The target is the polymerase beta nucleotidyltransferase domain-containing protein from Streptomyces.

Here is the target sequence: MPYVEQILDQVLTCCSVNLTEVQLHVFGSAIKPDNRQPKDVDILLVYREGNLSLAHDICDRIRSLVTYPPIDILALSLEEERETNFIEGVNAKRFWPSEDAAN

And here is our starting nanobody, numbered sequentially along the chain: QLQLVESGGGLVQAGGSMRLSCAASRNIRLDIMGWHRQAPGKQRELVAKIVVDVTVYADSVKGRFTISRDNTKNTVYLQMNSLKVEDTAVYYCAARATNEVYTYWGQGTQVTVSS

Predicted structure:
Amino acid sequence: MPYVEQILDQVLTCCSVNLTEVQLHVFGSAIKPDNRQPKDVDILLVYREGNLSLAHDICDRIRSLVTYPPIDILALSLEEERETNFIEGVNAKRFWPSEDAAN
Amino acid sequence: QLQLVESGGGLVQAGGSMRLSCAASRNIRLDIMGWHRQAPGKQRELVAKIVVDVTVYADSVKGRFTISRDNTKNTVYLQMNSLKVEDTAVYYCAARATNEVYTYWGQGTQVTVSS
């Protein structure tokens, strides 16, 4: 999925200073095996309670800086993720933090 | 700005079925949509929630109620089967845009289950 990976790299580049407080996942048609160039890219942003303003700013930056394909962003707090188990439910794939960032 | 209008409530006998509808004033694909209910003298409680394709149900309604969404009609539904007297309540549609603080609420629709 090189096309999708390039889009995700653009997302990470535009927001690198603010990303220590959030997790980013990709879901939807972009993670399907045979969809080389999805019509849009669905992103999940997970944020801690109290960081809604930061989450809002990150979403706005992504939408303004990555204009094609359309980026659809769902923002969930940690509590909302726990209540829904959304990541597991849609098989979302984490692309931030990276494995290196976890060390 | 989001407006929600519920419909479909009324009187039904125990064991019966009813479908509630919630029409939204705009596209709701990425909104966190849900149904809550409030019986007399009780706190409002979550009944069902839908986020994209993921659904969550209160334990008291699992297997009997189904939340669904038709994004082409900007409408969320609650199909209620095997209704019980304890399901009697005012049912509210709720929505929160994914990057907003505020929850928008409909005015509610009364569901009354008689024995």

Every structure and every verdict on binding that follows comes from computation, and nothing has been measured.

## Step 1: positions 29, 51, 54 and 101

We begin with four substitutions in the binder: asparagine in place of Arg29, lysine in place of Val51, serine in place of Val54 and isoleucine in place of Val101. Together they are predicted to diminish binding greatly.

At the start, Arg29 forms salt bridges with the target's Asp42 and Asp72. Val51 lies against target Leu74 and Phe86, Val54 against Thr84, Phe86 and Gly89, and Val101 against Leu52. The variant has no reliable pose, so we can only suspect the lost charge pairing and the polar groups facing a greasy surface. The starting design remains the template, meaning the best design so far, on which the next step builds.

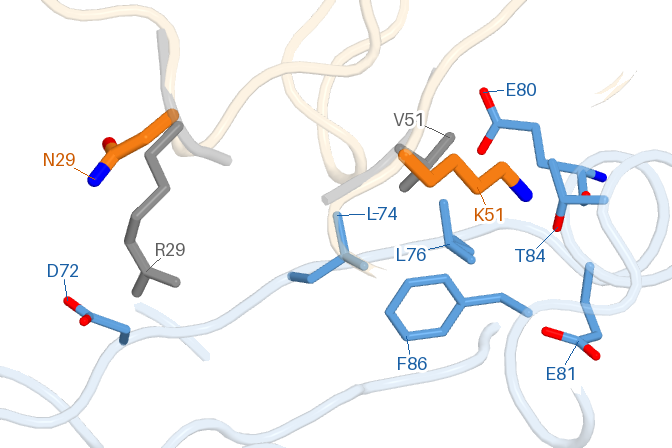
Lysine in place of Val51 and asparagine in place of Arg29 are laid onto the earlier pose, with old side chains gray, new ones orange and target residues, including Asp72, Leu74 and Phe86, blue. Throughout, dashed lines are the polar contacts of just the one model drawn; the text follows the consensus of the predictions, so the two can differ.

## Step 2: positions 29, 32, 51 and 56

Next come asparagine in place of Arg29, histidine in place of Ile32, lysine in place of Val51 and threonine in place of Val56. The predicted effect is strongly negative.

In the template, Ile32 only grazes target Leu76 and Glu80, while Val56 rests on Thr84. Again no dependable pose emerges. The substitutions shared with step 1 are natural suspects, though neither is isolated.

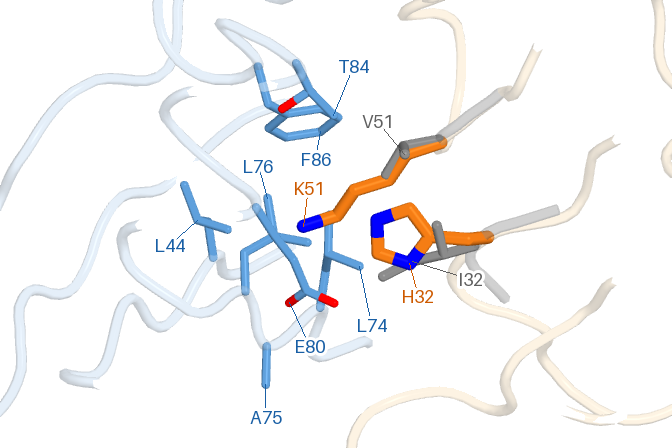
Lysine in place of Val51 and histidine in place of Ile32 are overlaid on the earlier pose, near target Leu74, Leu76, Glu80 and Phe86.

## Step 3: positions 29 and 98

Now take leucine in place of Arg29 and valine in place of Thr98. This pair is computed to be unfavorable.

Leucine cannot pair with the target's aspartates and finds no lasting contact. Thr98, in CDR3, touches target Leu74 and hydrogen-bonds to the backbone of Ala75; valine has no hydroxyl and sits against Asp72 instead. The binder shifts, its Arg96 taking up a bond to Ala75 and its Val54 leaving Gly89. We keep the template.

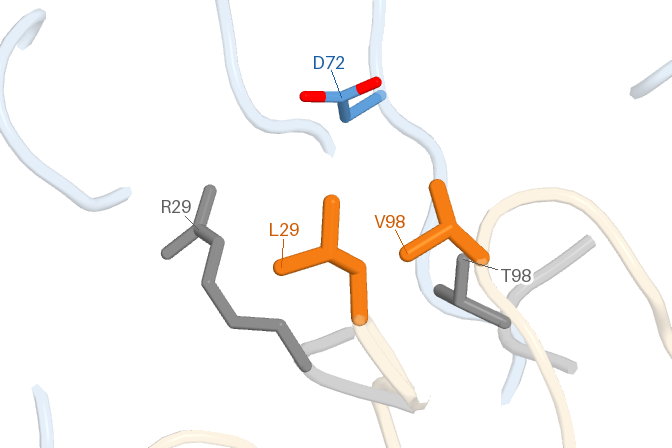
Valine in place of Thr98 and leucine in place of Arg29 appear with target Asp72, the old binder laid onto the new pose.

## Step 4: position 98

What about leucine in place of Thr98, alone? It is predicted to be harmful.

Leucine touches target Ile73 and Leu74, but the hydrogen bond to Ala75 disappears, and the binder's Val54 loses Gly89. Nonpolar contact seems a poor trade for that bond.

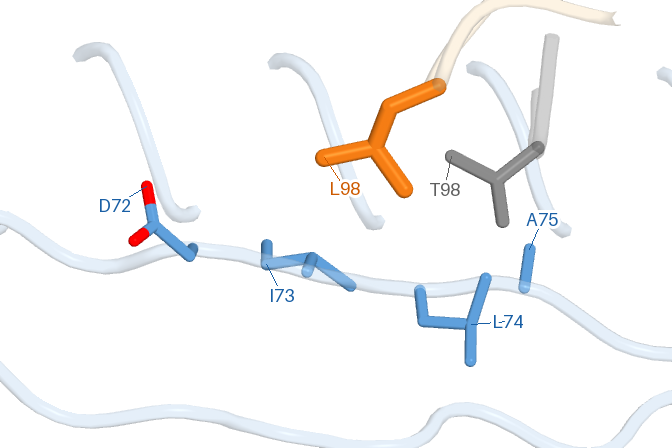
Leucine in place of Thr98 is shown beside target Asp72, Ile73, Leu74 and Ala75.

## Step 5: position 29

With lysine in place of Arg29, the nanobody is less likely to bind, by the model.

The positive charge survives, as does the salt bridge to target Asp72, but the one to Asp42 goes. Arginine's broad guanidinium group can probably span these carboxylates in a way that lysine's compact amine cannot.

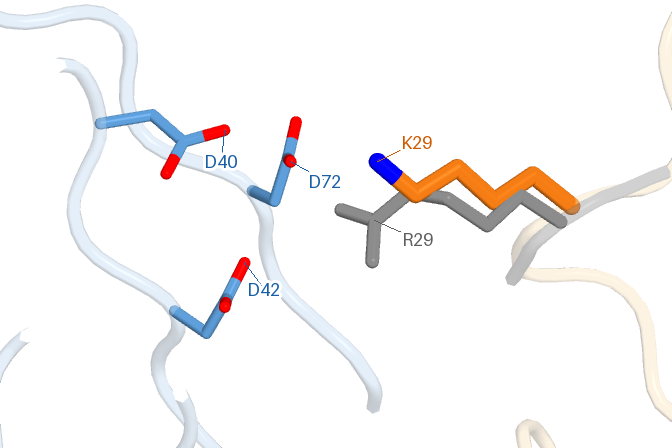
Lysine in place of Arg29 is shown with target Asp40, Asp42 and Asp72.

## Step 6: positions 52, 54, 96 and 101

Here we have methionine in place of Val52, tryptophan in place of Val54, histidine in place of Arg96 and leucine in place of Val101. The set is computed to be highly unfavorable.

The template's Val52 and Val54 lean on target Phe86, Arg96 pairs with Glu80, and Val101 meets Leu52. The variant cannot be placed with confidence. Crowding around Phe86 is plausible, but we cannot single out a cause.

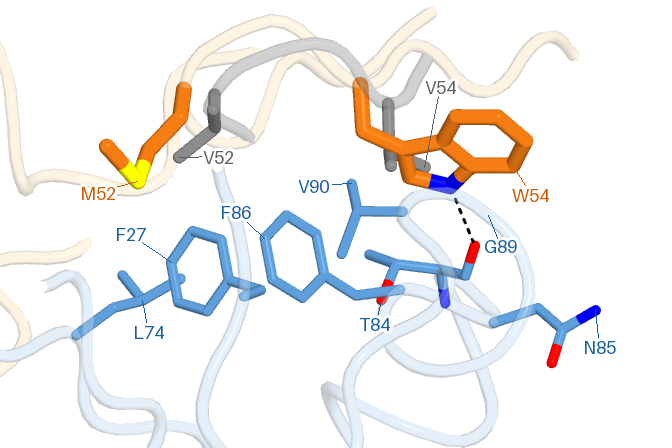
Tryptophan in place of Val54 and methionine in place of Val52 appear with target Phe27, Thr84, Phe86 and Val90.

## Step 7: position 98

Tryptophan in place of Thr98 is predicted to diminish binding.

The big ring reaches Cys59 and Arg63 on a target helix, giving up Leu74 and the hydrogen bond to Ala75. As with leucine, new contacts apparently fail to replace a small hydroxyl bonded to the target's strand.

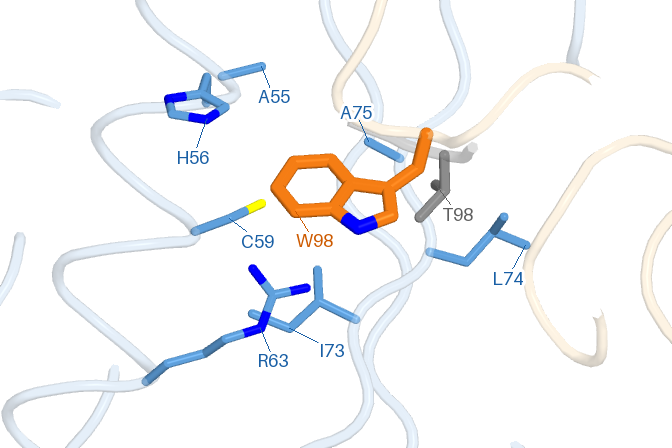
Tryptophan in place of Thr98 is drawn with target Cys59, Arg63, Leu74 and Ala75.

## Step 8: position 99

One residue along, isoleucine in place of Asn99 is predicted to boost binding.

Asparagine only brushes target Leu52, His56 and Arg63. Isoleucine settles against Leu52, Ala55, His56 and Ala75, a largely nonpolar patch where helix meets strand, which probably suits a hydrocarbon better than an amide. This variant becomes the template.

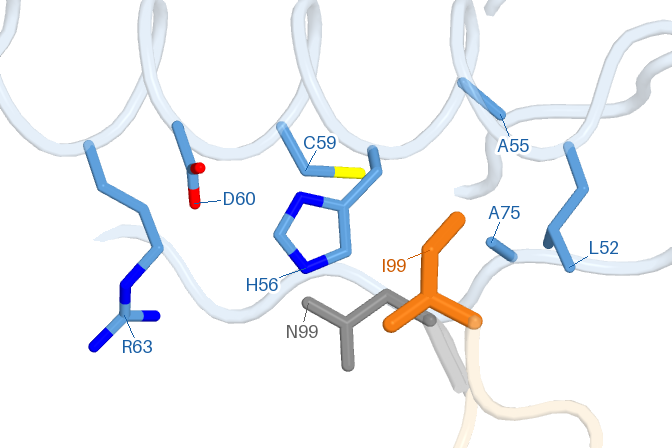
Isoleucine in place of Asn99 is shown among target Leu52, Ala55, His56 and Ala75.

## Step 9: position 96

For tryptophan in place of Arg96, the predicted effect is strongly negative.

The salt bridge to target Glu80 gives way to a glancing contact, and the binder's Thr98 loses its hydrogen bond to Ala75. So we should be careful about blaming the charge: the bulky ring may be disturbing the neighboring loop.

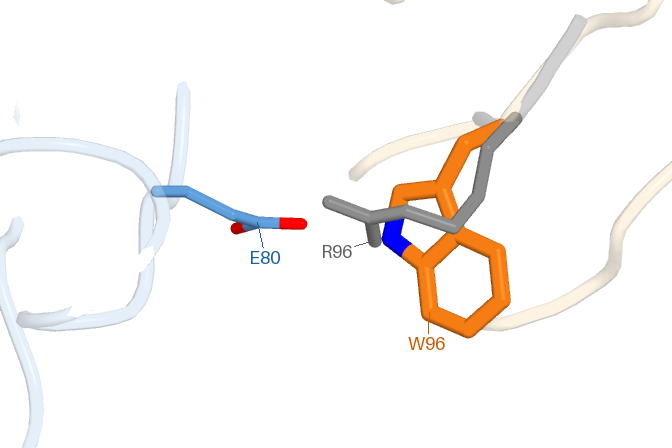
Tryptophan in place of Arg96 appears beside target Glu80.

## Step 10: position 49

Over in CDR2, histidine in place of Lys49 is predicted to be very harmful.

Lysine forms a salt bridge with target Glu83, whereas histidine, shorter and mostly neutral, has no steady partner. Other contacts rearrange: the binder's Val52 gains Phe27, for instance, while Val54 loses Thr84 and Thr98 loses Leu74. That suggests the salt bridge helps seat the wider interface.

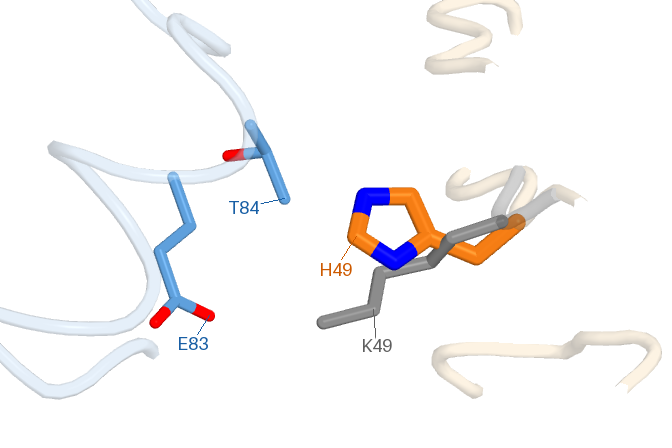
Histidine in place of Lys49 is drawn with target Glu83 and Thr84.

## Step 11: positions 51 and 54

Now consider serine in place of Val51 with isoleucine in place of Val54. This variant is far less likely to bind, by the model.

The template's valines cover the surface around target Phe86, with Val51 also reaching Leu74. The variant yields no trustworthy pose. A small polar serine may leave that greasy surface poorly covered, though this step cannot separate the substitutions.

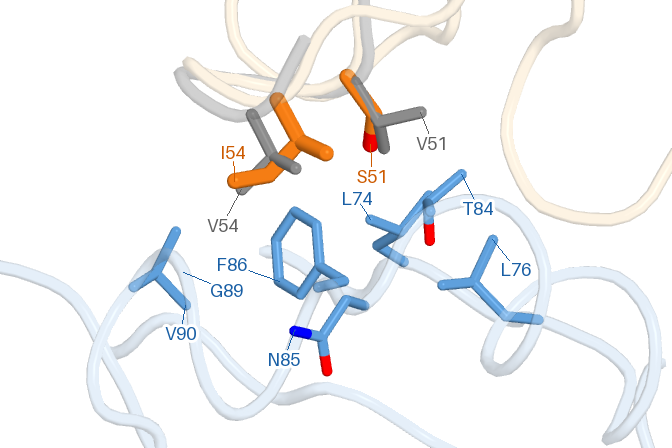
Isoleucine in place of Val54 and serine in place of Val51 appear with target Leu74, Thr84, Phe86 and Val90.

## Step 12: positions 54 and 98

This time isoleucine in place of Val54 comes with serine in place of Thr98. The pair is computed to be favorable, and both enter the template.

Ile54 keeps target Thr84, Phe86 and Gly89 and extends to Val90. Ser98 preserves the hydrogen bond to the Ala75 backbone, although elsewhere the binder's Ile32 slips off Leu76 and Val101 off Leu52. Neither substitution gets sole credit, but isoleucine is evidently acceptable here, which casts suspicion on Ser51 in the previous step.

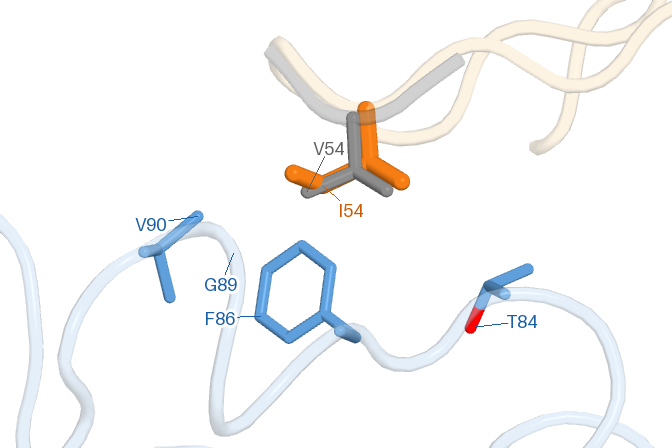
Isoleucine in place of Val54 is shown with target Thr84, Phe86, Gly89 and Val90.

## Step 13: position 99

Serine in place of Ile99 is predicted to diminish binding.

In this template, isoleucine covers target Leu52, His56, Cys59 and Ala75, a patch that serine hardly reaches. The binder's Val101 regains Leu52 and Leu30 picks up Ile73, but that seems too little to make up for uncovering the patch.

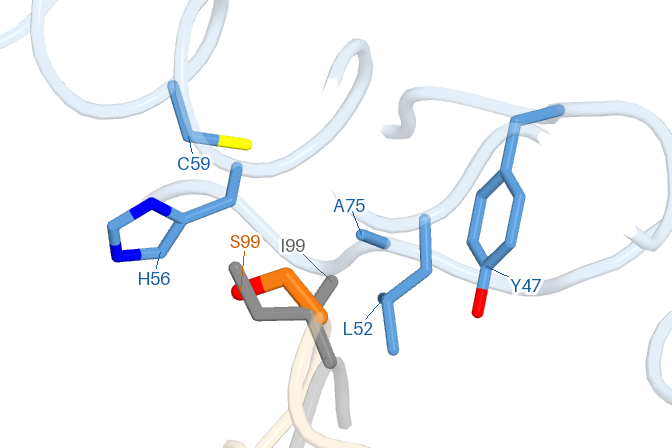
Serine in place of Ile99 is drawn with target Leu52, His56, Cys59 and Ala75.

## Step 14: position 101

Phenylalanine in place of Val101 is predicted to be helpful, and we carry it forward.

Where valine skims target Leu52, the aromatic ring nestles among Tyr47, Leu52, Ala55, His56, Cys59 and Ala75. Notice that the binder's Ile99 stops packing against His56 and Ala75: phenylalanine appears to take over the same patch. In CDR1, Leu30 also gains target Ile73 and Leu74, and Ile32 regains Leu76.

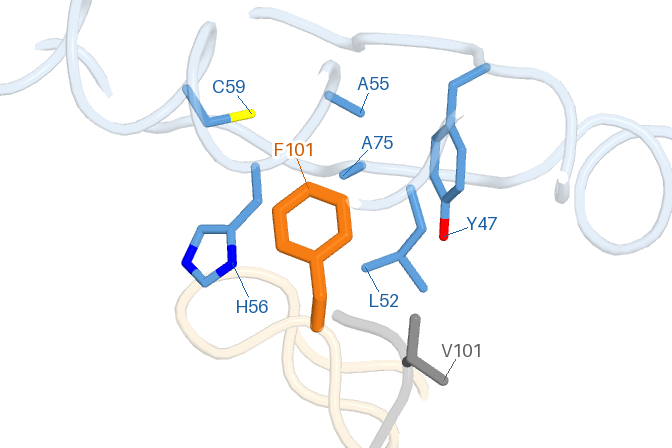
Phenylalanine in place of Val101 appears with target Tyr47, Leu52, His56 and Cys59, the old binder laid onto the new pose.

## Step 15: positions 32, 53, 99 and 102

Next come leucine in place of Ile32, tyrosine in place of Asp53, serine in place of Ile99 and glutamate in place of Tyr102. The predicted effect is positive, and all four join the template.

Leu32 keeps target Glu80 but lets go of Leu76. Tyr53 reaches Val90, where aspartate had no stable contact, and the binder's Leu30 gains Phe27. Position 102 has no steady partner either way. Ser99 gives up a backbone hydrogen bond to target His56; serine is presumably affordable now because Phe101 covers the nonpolar patch. We cannot say which substitution drives the gain.

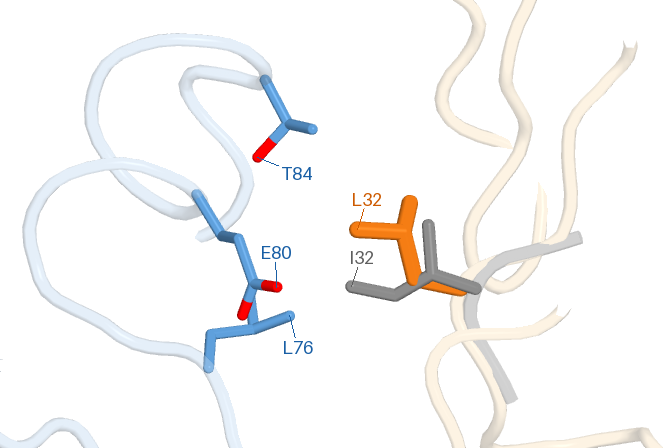
Leucine in place of Ile32 is shown with target Leu76, Glu80 and Thr84.

## Step 16: positions 29, 53, 100 and 101

Now we have leucine in place of Arg29, tryptophan in place of Tyr53, arginine in place of Glu100 and tyrosine in place of Phe101. Together they are predicted to diminish binding sharply.

There is no convincing pose to inspect. In the template, Tyr53 touches target Val90 and Glu100 only grazes His56. Likelier culprits are losing Arg29's bridges to the aspartates and pushing a hydroxyl into Phe101's snug site, but both remain guesses.

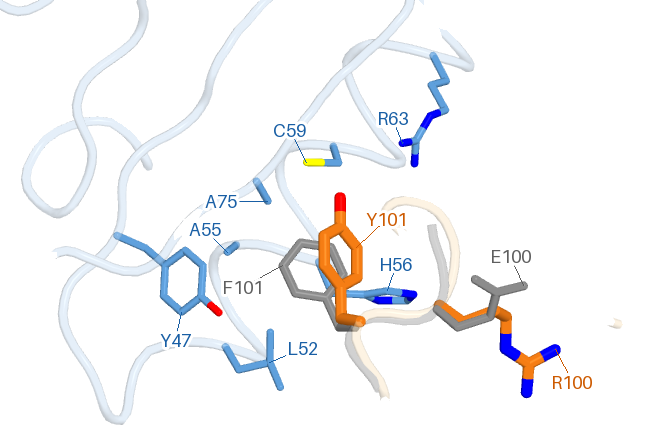
Tyrosine in place of Phe101 and arginine in place of Glu100 appear with target Tyr47, Leu52, His56 and Arg63.

## Step 17: position 53

Glutamine in place of Tyr53 is predicted to be harmless, with no clear gain, so the template keeps tyrosine.

The ring's contact with target Val90 fades to a light touch on Gly89 and Val90. We can infer that this contact contributes little.

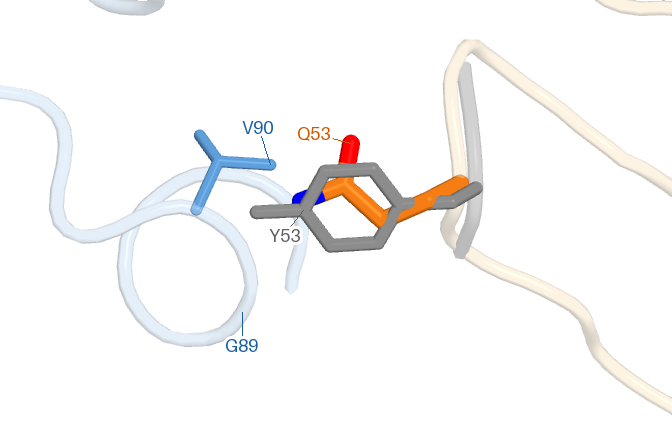
Glutamine in place of Tyr53 is drawn beside target Gly89 and Val90.

## Step 18: position 101

Valine in place of Phe101 is computed to be highly unfavorable.

Of the ring's target partners only Leu52 remains, and the binder's Leu30 loses Phe27. With serine at 99, there is no isoleucine to cover the patch instead, which may explain the size of the drop. Phenylalanine stays.

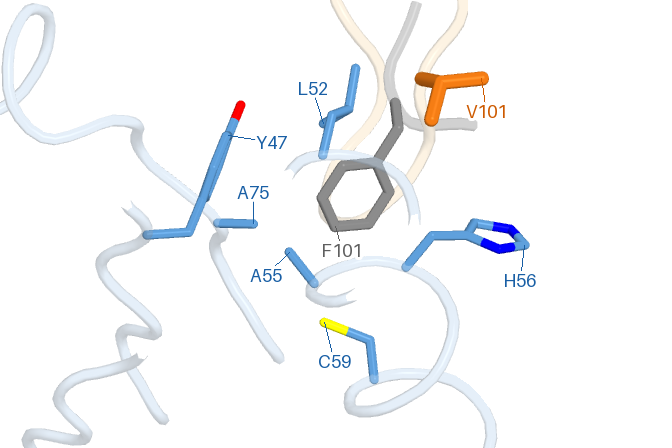
Valine in place of Phe101 is shown among target Tyr47, Leu52, Ala55, His56, Cys59 and Ala75.

## Step 19: position 96

With alanine in place of Arg96, the predicted effect is about neutral, and the template is unchanged.

Alanine gives up the salt bridge to target Glu80 and a hydrogen bond to Tyr47, while the binder's Leu32 gains Leu76. Those polar contacts look dispensable here, which suggests that tryptophan's trouble in step 9 was its bulk, albeit on an earlier template.

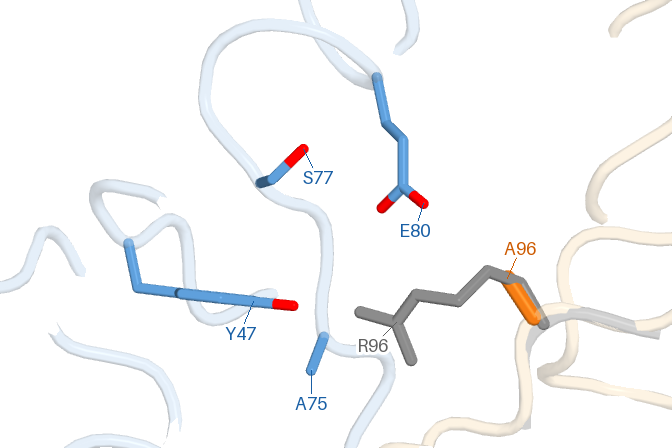
Alanine in place of Arg96 appears with target Tyr47, Ala75, Ser77 and Glu80.

## What this target wants

The best design overall comes from step 15: QLQLVESGGGLVQAGGSMRLSCAASRNIRLDLMGWHRQAPGKQRELVAKIVVYITVYADSVKGRFTISRDNTKNTVYLQMNSLKVEDTAVYYCAARASSEFETYWGQGTQVTVSS

It differs from the start by Leu32, Tyr53, Ile54, Ser98, Ser99, Phe101 and Glu102. Its interface is confidently predicted, and it is far more likely to bind than the starting nanobody, by the model.

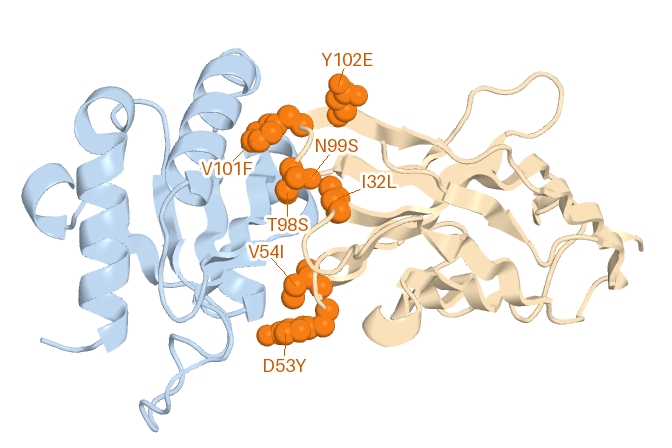
The whole final complex is shown with the target pale blue, the binder pale orange and side chains that differ from the start as orange spheres.

So what do the predictions favor? First, long, positively charged side chains facing the target's acids: Arg29 for Asp42 and Asp72, and Lys49 for Glu83. Second, a small hydroxyl-bearing residue at binder position 98, serine or threonine, to bond with the backbone of target Ala75.

Third, they favor nonpolar cover on two target surfaces. The patch around Leu52, His56 and Ala75 is served best by the binder's Phe101, with Ile99 helping when that ring is absent. The surface around Phe86 takes aliphatic side chains from CDR2: valines at 51, 52 and 56, and valine or isoleucine at 54.

There is some freedom in the binder, since glutamine at 53 and alanine at 96 each change little. But the predictions advise against replacing Arg29, even with lysine, against histidine at 49, against tryptophan at 96 or large hydrophobic residues at 98, and against shrinking Phe101. They also disfavor polar or charged residues at 51, though that evidence comes only from combined substitutions.